# Single replacements in a minibinder against a PH domain-containing protein

The starting design is a helical, 94-residue minibinder modelled against a PH domain-containing protein from the Bacteroidota/Chlorobiota group.

Target sequence, possibly one domain of the protein: MADESEQEYQAWQEDIQYLVDVLKESFESTDASYYQDDLNNILYVELEGLDDYSDEEITEIAKPILEELDLDFEDIFLLPKNV

Starting design: SSLKDIRAFRKLVRKLKKGKGEEKPLREFIEVLRNSKEPEARKAAKIAAKAIKVYVGFFKRLASYVEKGMSDEQVDRELEMAMQAVKVHAMLKQ

Folding the sequences together gives this model.
Amino acid sequence: MADESEQEYQAWQEDIQYLVDVLKESFESTDASYYQDDLNNILYVELEGLDDYSDEEITEIAKPILEELDLDFEDIFLLPKNV
Amino acid sequence: SSLKDIRAFRKLVRKLKKGKGEEKPLREFIEVLRNSKEPEARKAAKIAAKAIKVYVGFFKRLASYVEKGMSDEQVDRELEMAMQAVKVHAMLKQ
């Protein structure tokens, strides 16, 4: 039986995955992934097709999503997924 | 990006991979971009200089995408991605 800390960790991971899924859908991306820099509390979200958007378009789409979900990261970076 | 910018970025990547410092190599790279003939590089440099520690982590991550055998065009794609990500990050924090 998972304790409260494990359940909180799983909920946190589900929140991150939800954010990534919303961004994927909003950018009409075909593939998305993420990774965390836990030392610096940074989230990197990789989105296939992001390089088809301008800086302004990325910001206009992502900013309300990030503000609404308000996950507890110091910084979130959005990157095209082409590696 | 200019060939000068690309060469500076390769130098940064080499230093980060060899563990020859973090903030100092990034500051040196930013100084090159501050003097770039490319307006977008100058803008990204200004942003990165104000929050150096945040962008050290980002450029260390980015260095893993750059391999020794890549063409200048392939490296430029990674550099362009980096400059865009820096600018977008700053816009998102406003």
């Amino acid at each position: 039986m998972a304790d409260e800390s494990e359940q909180e960790y799983q909920a946190w991971q589900e929140d991150i995955q939800y954010l990534v899924d919303v961004l994927k859908e909003s950018f009409e991306s075909t593939d998305a992934s993420y990774y965390q820099d836990d030392l610096n509390n940074i989230l990197y979200v990789e989105l296939e097709g992001l390089d088809d958007y301008s800086d302004e378009e990325i910001t206009e789409i992502a900013k309300p999503i990030l503000e609404e979900l308000d996950l507890d990261f110091e910084d979130i970076f959005l990157l095209p997924k082409n590696v | 990006s200019s060939l000068k910018d690309i060469r500076a970025f390769r130098k940064l990547v080499r230093k980060l991979k060899k563990g020859k410092g973090e903030e100092k190599p990034l500051r040196e790279f930013i100084e090159v971009l501050r003097n770039s003939k490319e307006p977008e590089a100058r803008k990204a440099a200004k942003i990165a200089a104000k929050a150096i520690k945040v962008y050290v982590g980002f450029f260390k991550r980015l260095a893993s995408y750059v391999e020794k055998g890549m063409s200048d065009e392939q490296v430029d794609r990674e550099l362009e991605m980096a400059m865009q990500a820096v600018k977008v990050h700053a816009m998102l924090k406003q």

Binder helix 4 lies across target strands bearing Tyr35, Tyr44, Glu46, Phe77 and Leu79. Binder helix 5 runs along the target helix from Asp55 to Leu66 and also reaches strand residues Asp75 and Phe77. All structures and outcomes here are model predictions and may differ from what experiments would show.

## Step 1: H89W

Binder His89, in helix 5, hydrogen-bonds to target Asp75 and rests against Asp75 and Phe77. With tryptophan, the predicted interface is far worse than that of the starting design, which is retained. The variant has no reliable pose. The larger ring may not fit where histidine makes its polar contact.

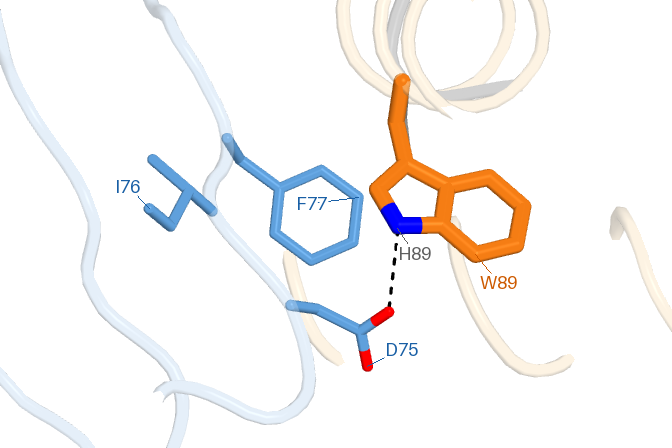
H89W beside target Asp75, Ile76 and Phe77, with the old side chain gray, the new one orange and target residues blue. These views use one predicted model apiece and draw its polar contacts as dashes; a bond that most other predictions lack is treated as absent in the text.

## Step 2: R61H

Binder Arg61, in helix 4, touches target Tyr35 and forms a salt bridge with Glu46. R61H is predicted to strengthen binding and is carried forward. His61 gives up the salt bridge but contacts both target Tyr35 and Tyr44, suggesting that a compact ring suits this aromatic patch better than a long, charged chain.

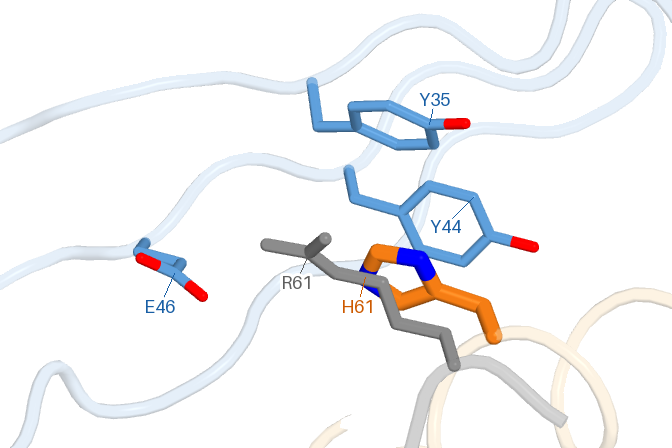
R61H with target Tyr35, Tyr44 and Glu46.

## Step 3: K93R

Binder Lys93, in helix 5, pairs with target Asp75 and hydrogen-bonds to the Glu74 backbone. Against the best design so far, K93R is computed to be worse and is dropped. Arginine keeps the salt bridge but loses the hydrogen bond, a cost that apparently outweighs a new contact between binder Leu92 and target Leu78.

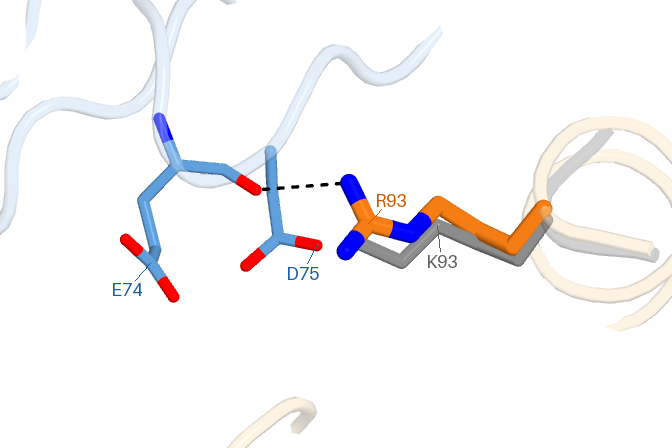
K93R with target Glu74 and Asp75.

## Step 4: A85T

Binder Ala85, in helix 5, only grazes target Phe77, Leu78 and Leu79. Predicted affinity falls sharply with threonine, so alanine stays. Thr85 presses against target Phe77 and Leu79, the pose shifts, and binder Met81 loses contact with Leu79. There is probably too little room for a branched side chain.

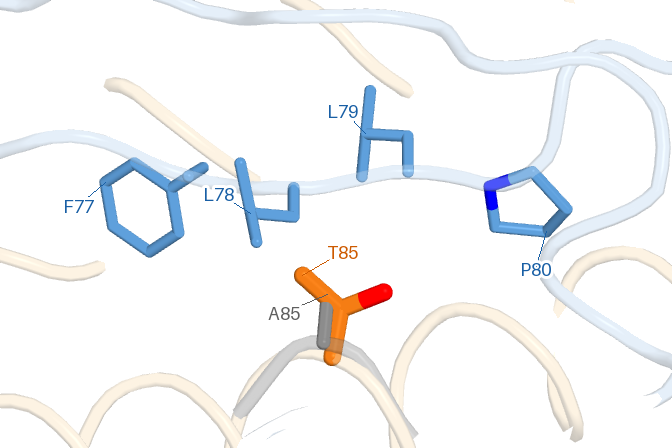
A85T with target Phe77, Leu78, Leu79 and Pro80.

## Step 5: L92G

Binder Leu92, in helix 5, nestles among Thr59, Ala62, Lys63 and Leu66 of the target helix. The modelled interface with glycine is far worse, and the replacement is discarded. No dependable pose emerges. Glycine removes the nonpolar side chain and may also loosen the binder helix.

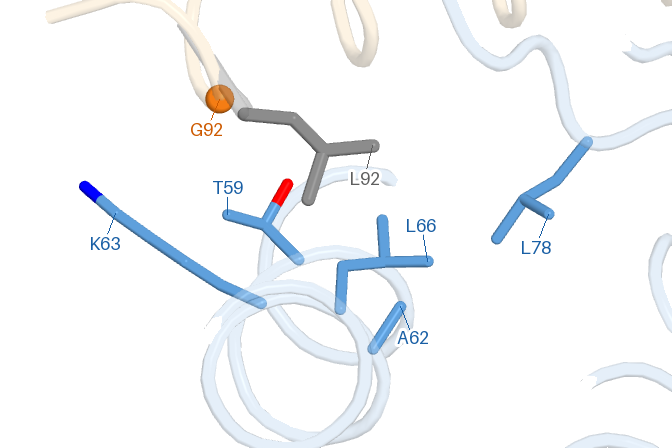
L92G with target Thr59, Ala62, Lys63, Leu66 and Leu78.

## Step 6: L92N

Binder Leu92, with the same contacts on the target helix, now becomes asparagine. The variant is expected to bind far more weakly than the best design so far and is dropped. Its placement is uncertain. Because asparagine approaches leucine in size, the position probably needs nonpolar character as well as bulk.

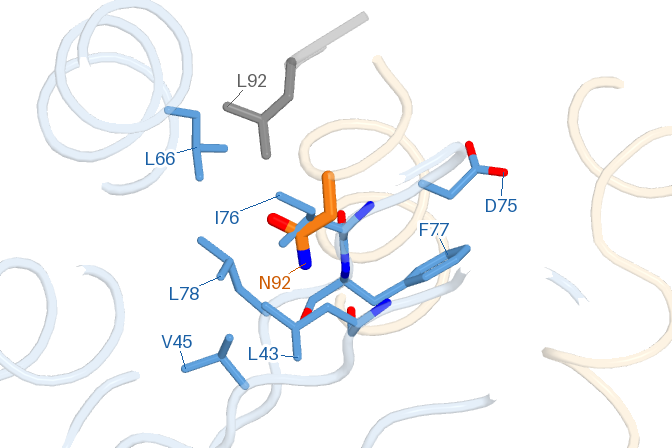
L92N laid onto the earlier design's pose, with target residues including Leu66, Ile76, Phe77 and Leu78.

## Step 7: V88N

Binder Val88, in helix 5, sits against target Asp55 and Ile58. In the predictions, V88N ranks far below the best design so far, and valine stays. The model finds no trustworthy pose. A polar amide is plausibly a poor partner for the hydrocarbon side chain of target Ile58.

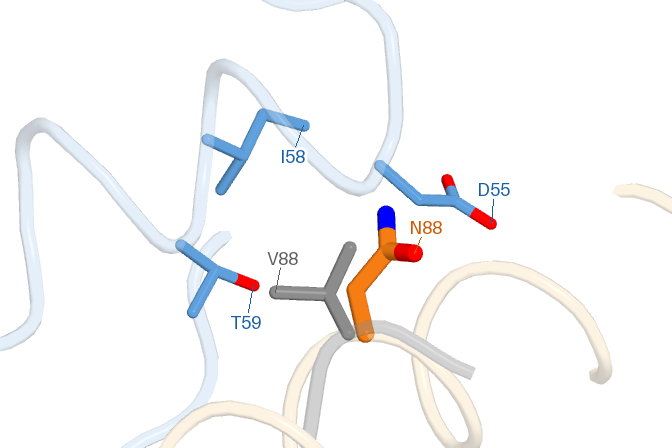
V88N with target Asp55, Ile58 and Thr59.

## Step 8: H89K

Lysine replaces binder His89, which contacts target Asp75 and Phe77. Predicted affinity drops steeply, and histidine is retained. As with tryptophan, the pose is unresolved. A positive charge near target Asp75 seems insufficient, and histidine's combination of a small ring and a hydrogen bond may be what matters.

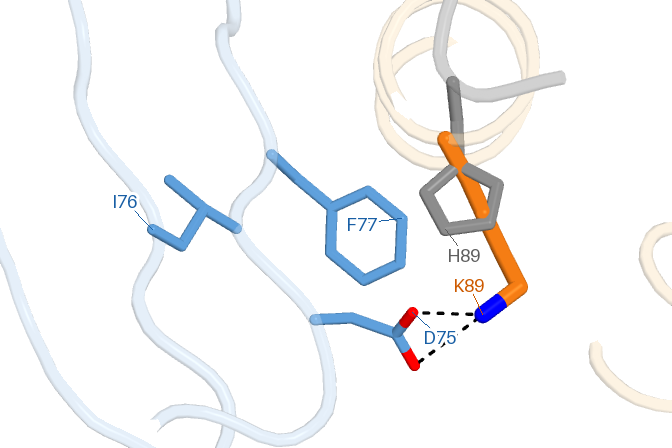
H89K with target Asp75, Ile76 and Phe77.

## Step 9: F58I

Binder Phe58, in helix 4, lies on target Tyr44, Phe77 and Leu79. Isoleucine gives a worse computed interface and is not kept. Ile58 touches the same residues, but neighboring contacts change. Target Tyr44 loses its hydrogen bond with the binder's Gly57 backbone and its packing with His61, which instead hydrogen-bonds to target Tyr35 and Glu46. Binder Met81 trades target Leu79 for Asn82. The flat phenyl ring may support the surrounding contacts better.

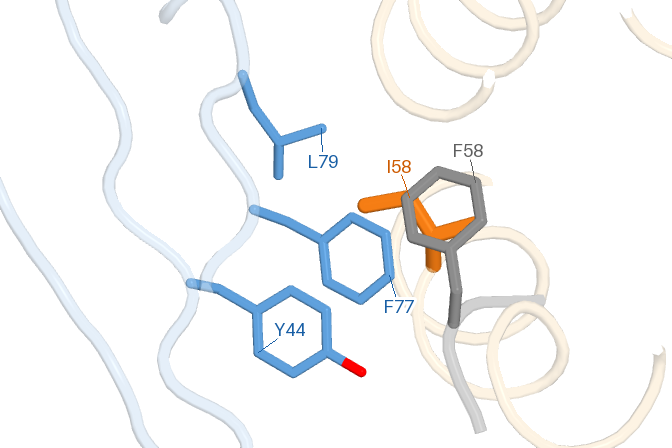
F58I with target Tyr44, Phe77 and Leu79.

## Step 10: M91N

Binder Met91, in helix 5, lies along target Asp55, Glu56 and Thr59. M91N is predicted to bind about as well as the best design so far, which stays unchanged. Asn91 touches and hydrogen-bonds to target Thr59, and its backbone bonds to Lys63. These polar contacts may offset the lost packing.

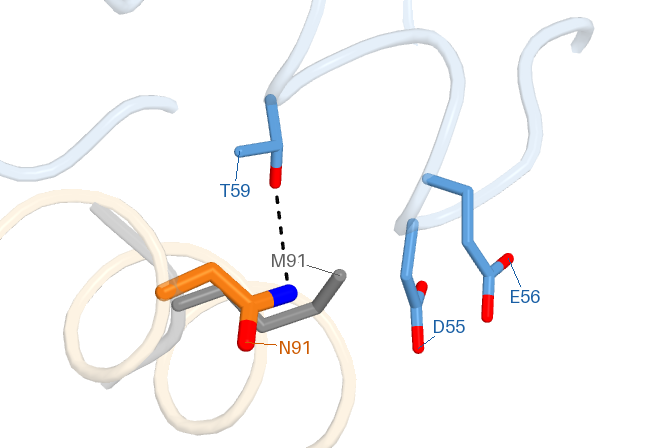
M91N with target Asp55, Glu56 and Thr59.

## Step 11: G57P

Binder Gly57, in helix 4, makes a backbone hydrogen bond to target Tyr44. Against the best design so far, G57P is computed to be far better and is carried forward with R61H. Pro57 keeps the bond and adds packing against target Asn40 and Ile42, while binder Leu62 reaches target Leu79. Proline often disrupts helices, but here its ring probably fills vacant space and may stiffen the backbone.

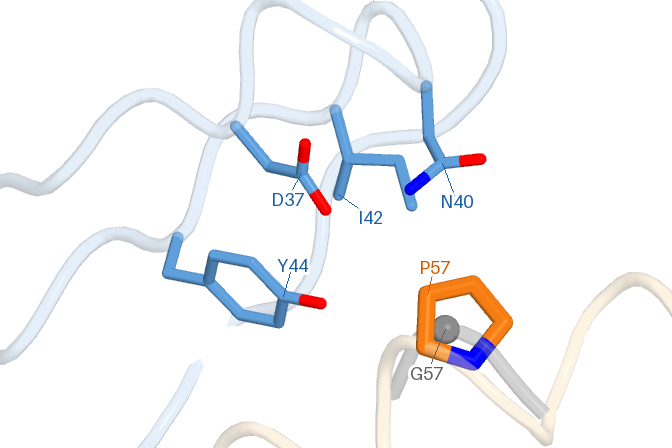
G57P with target Asp37, Asn40, Ile42 and Tyr44.

## Step 12: F58W

Tryptophan replaces binder Phe58, which rests on target Tyr44, Phe77 and Leu79. Predicted affinity worsens greatly, so phenylalanine stays. Trp58 keeps Tyr44 and Leu79 but loses Phe77, and binder Leu62 parts from target Leu79. Together with F58I, this suggests that the site selects for phenylalanine's particular size and shape.

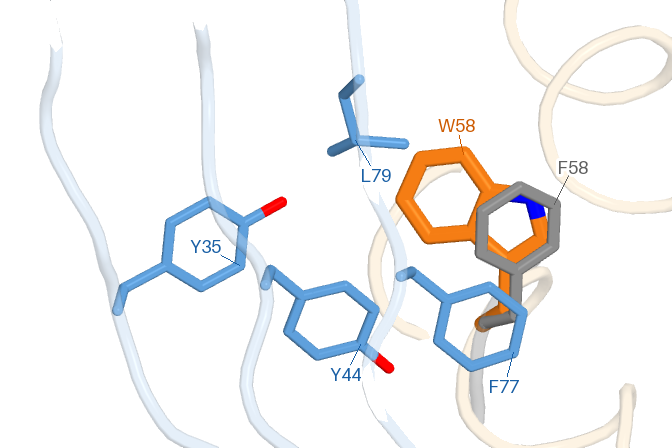
F58W with target Tyr35, Tyr44, Phe77 and Leu79.

## Step 13: L92Q

Glutamine replaces binder Leu92, which contacts target Thr59, Ala62, Lys63 and Leu66. The predicted interface is far worse, and leucine is retained. The variant cannot be placed with confidence. A longer amide fares much as asparagine does, again pointing to a need for nonpolar packing.

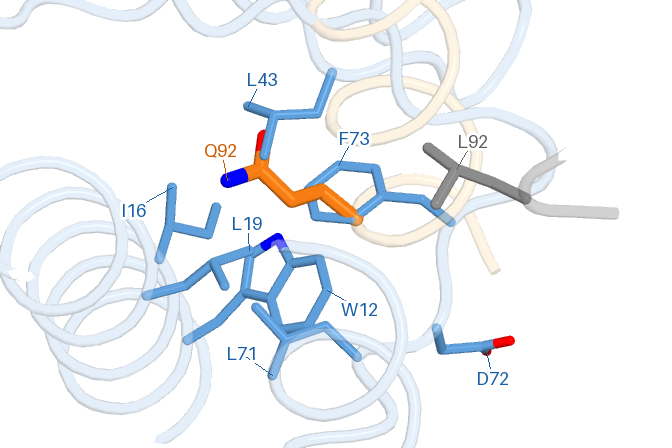
L92Q laid onto the earlier design's pose, with target residues including Trp12, Ile16, Leu71 and Phe73.

## Step 14: E78Y

Binder Glu78, in helix 5, hydrogen-bonds to target Asn82. E78Y is expected to tighten binding and joins R61H+G57P in the best design so far. Tyr78 and neighboring binder Arg77 both settle against target Val83, although binder Leu62 loses target Leu79. Covering the nonpolar valine may be worth more than the original hydrogen bond.

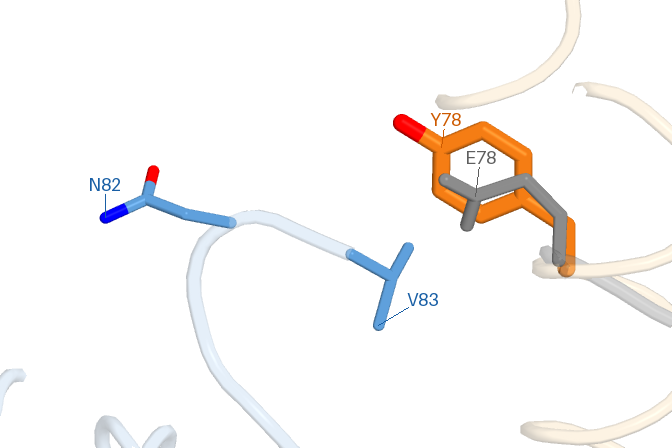
E78Y with target Asn82 and Val83.

## Step 15: P25A

Binder Pro25, in helix 2, has no persistent contact with the target. P25A is computed to be roughly equivalent to the best design so far and is not adopted. Alanine makes no lasting contact either, consistent with a position outside the interface.

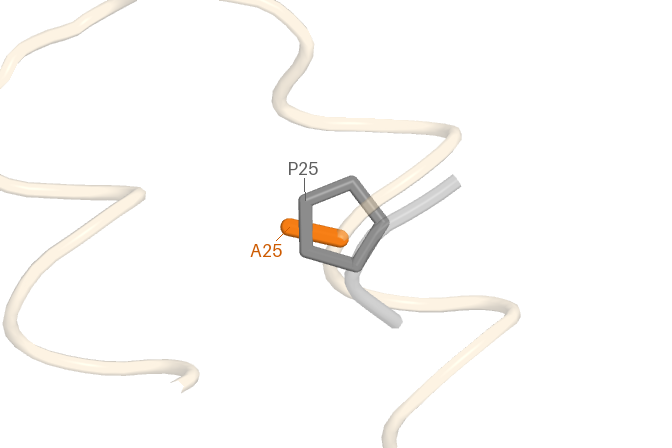
P25A, with no target residue near enough to be drawn.

## Step 16: Y65E

Binder Tyr65, in helix 4, hydrogen-bonds to target Glu46. Predicted affinity declines with glutamate, so tyrosine stays. Glu65 loses the bond and brings a negative charge close to target Glu46, which probably repels it.

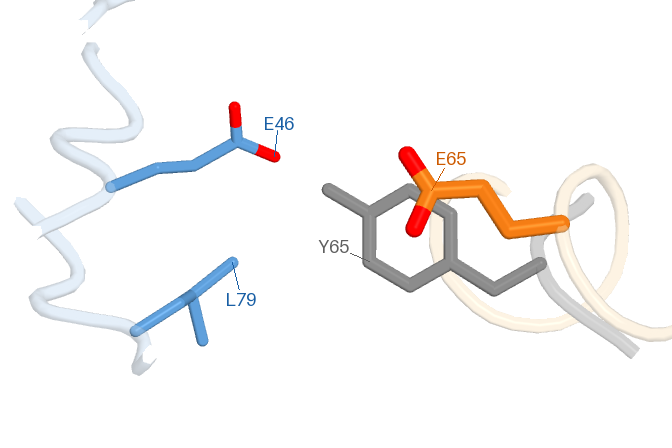
Y65E with target Glu46 and Leu79.

## Final design: G57P+R61H+E78Y

The best design overall carries G57P+R61H+E78Y. It is predicted to bind far better than the starting design, and its interface is modelled with confidence.

Final sequence: SSLKDIRAFRKLVRKLKKGKGEEKPLREFIEVLRNSKEPEARKAAKIAAKAIKVYVPFFKHLASYVEKGMSDEQVDRYLEMAMQAVKVHAMLKQ

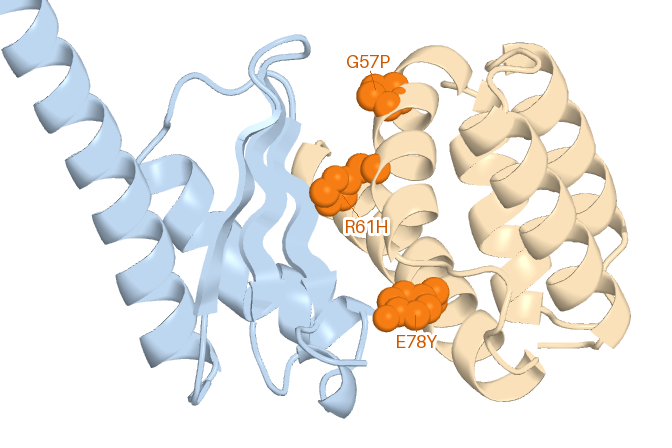
The whole final complex, with the target pale blue, the binder pale orange and the side chains of G57P+R61H+E78Y as orange spheres.

## What this target wants from a binder

On binder helix 4, the predictions favor compact rings against the target strands: Pro57 at target Asn40 and Ile42, Phe58 at Phe77 and Leu79, and His61 at Tyr35 and Tyr44. Binder Tyr65 supplies an uncharged hydrogen-bond partner for target Glu46.

On binder helix 5, they favor nonpolar Val88 and Leu92 against the target helix, a small Ala85, and Tyr78 over target Val83. Binder His89 and Lys93 are the preferred partners for target Asp75. Binder position 91 accepts methionine or asparagine, and position 25, in helix 2, accepts proline or alanine.

The largest predicted penalties come from glycine or an amide at binder position 92, asparagine at 88, threonine at 85, tryptophan at 58 or 89, and lysine at 89. Isoleucine at 58, arginine at 93 and a negative charge facing target Glu46 are also disfavored.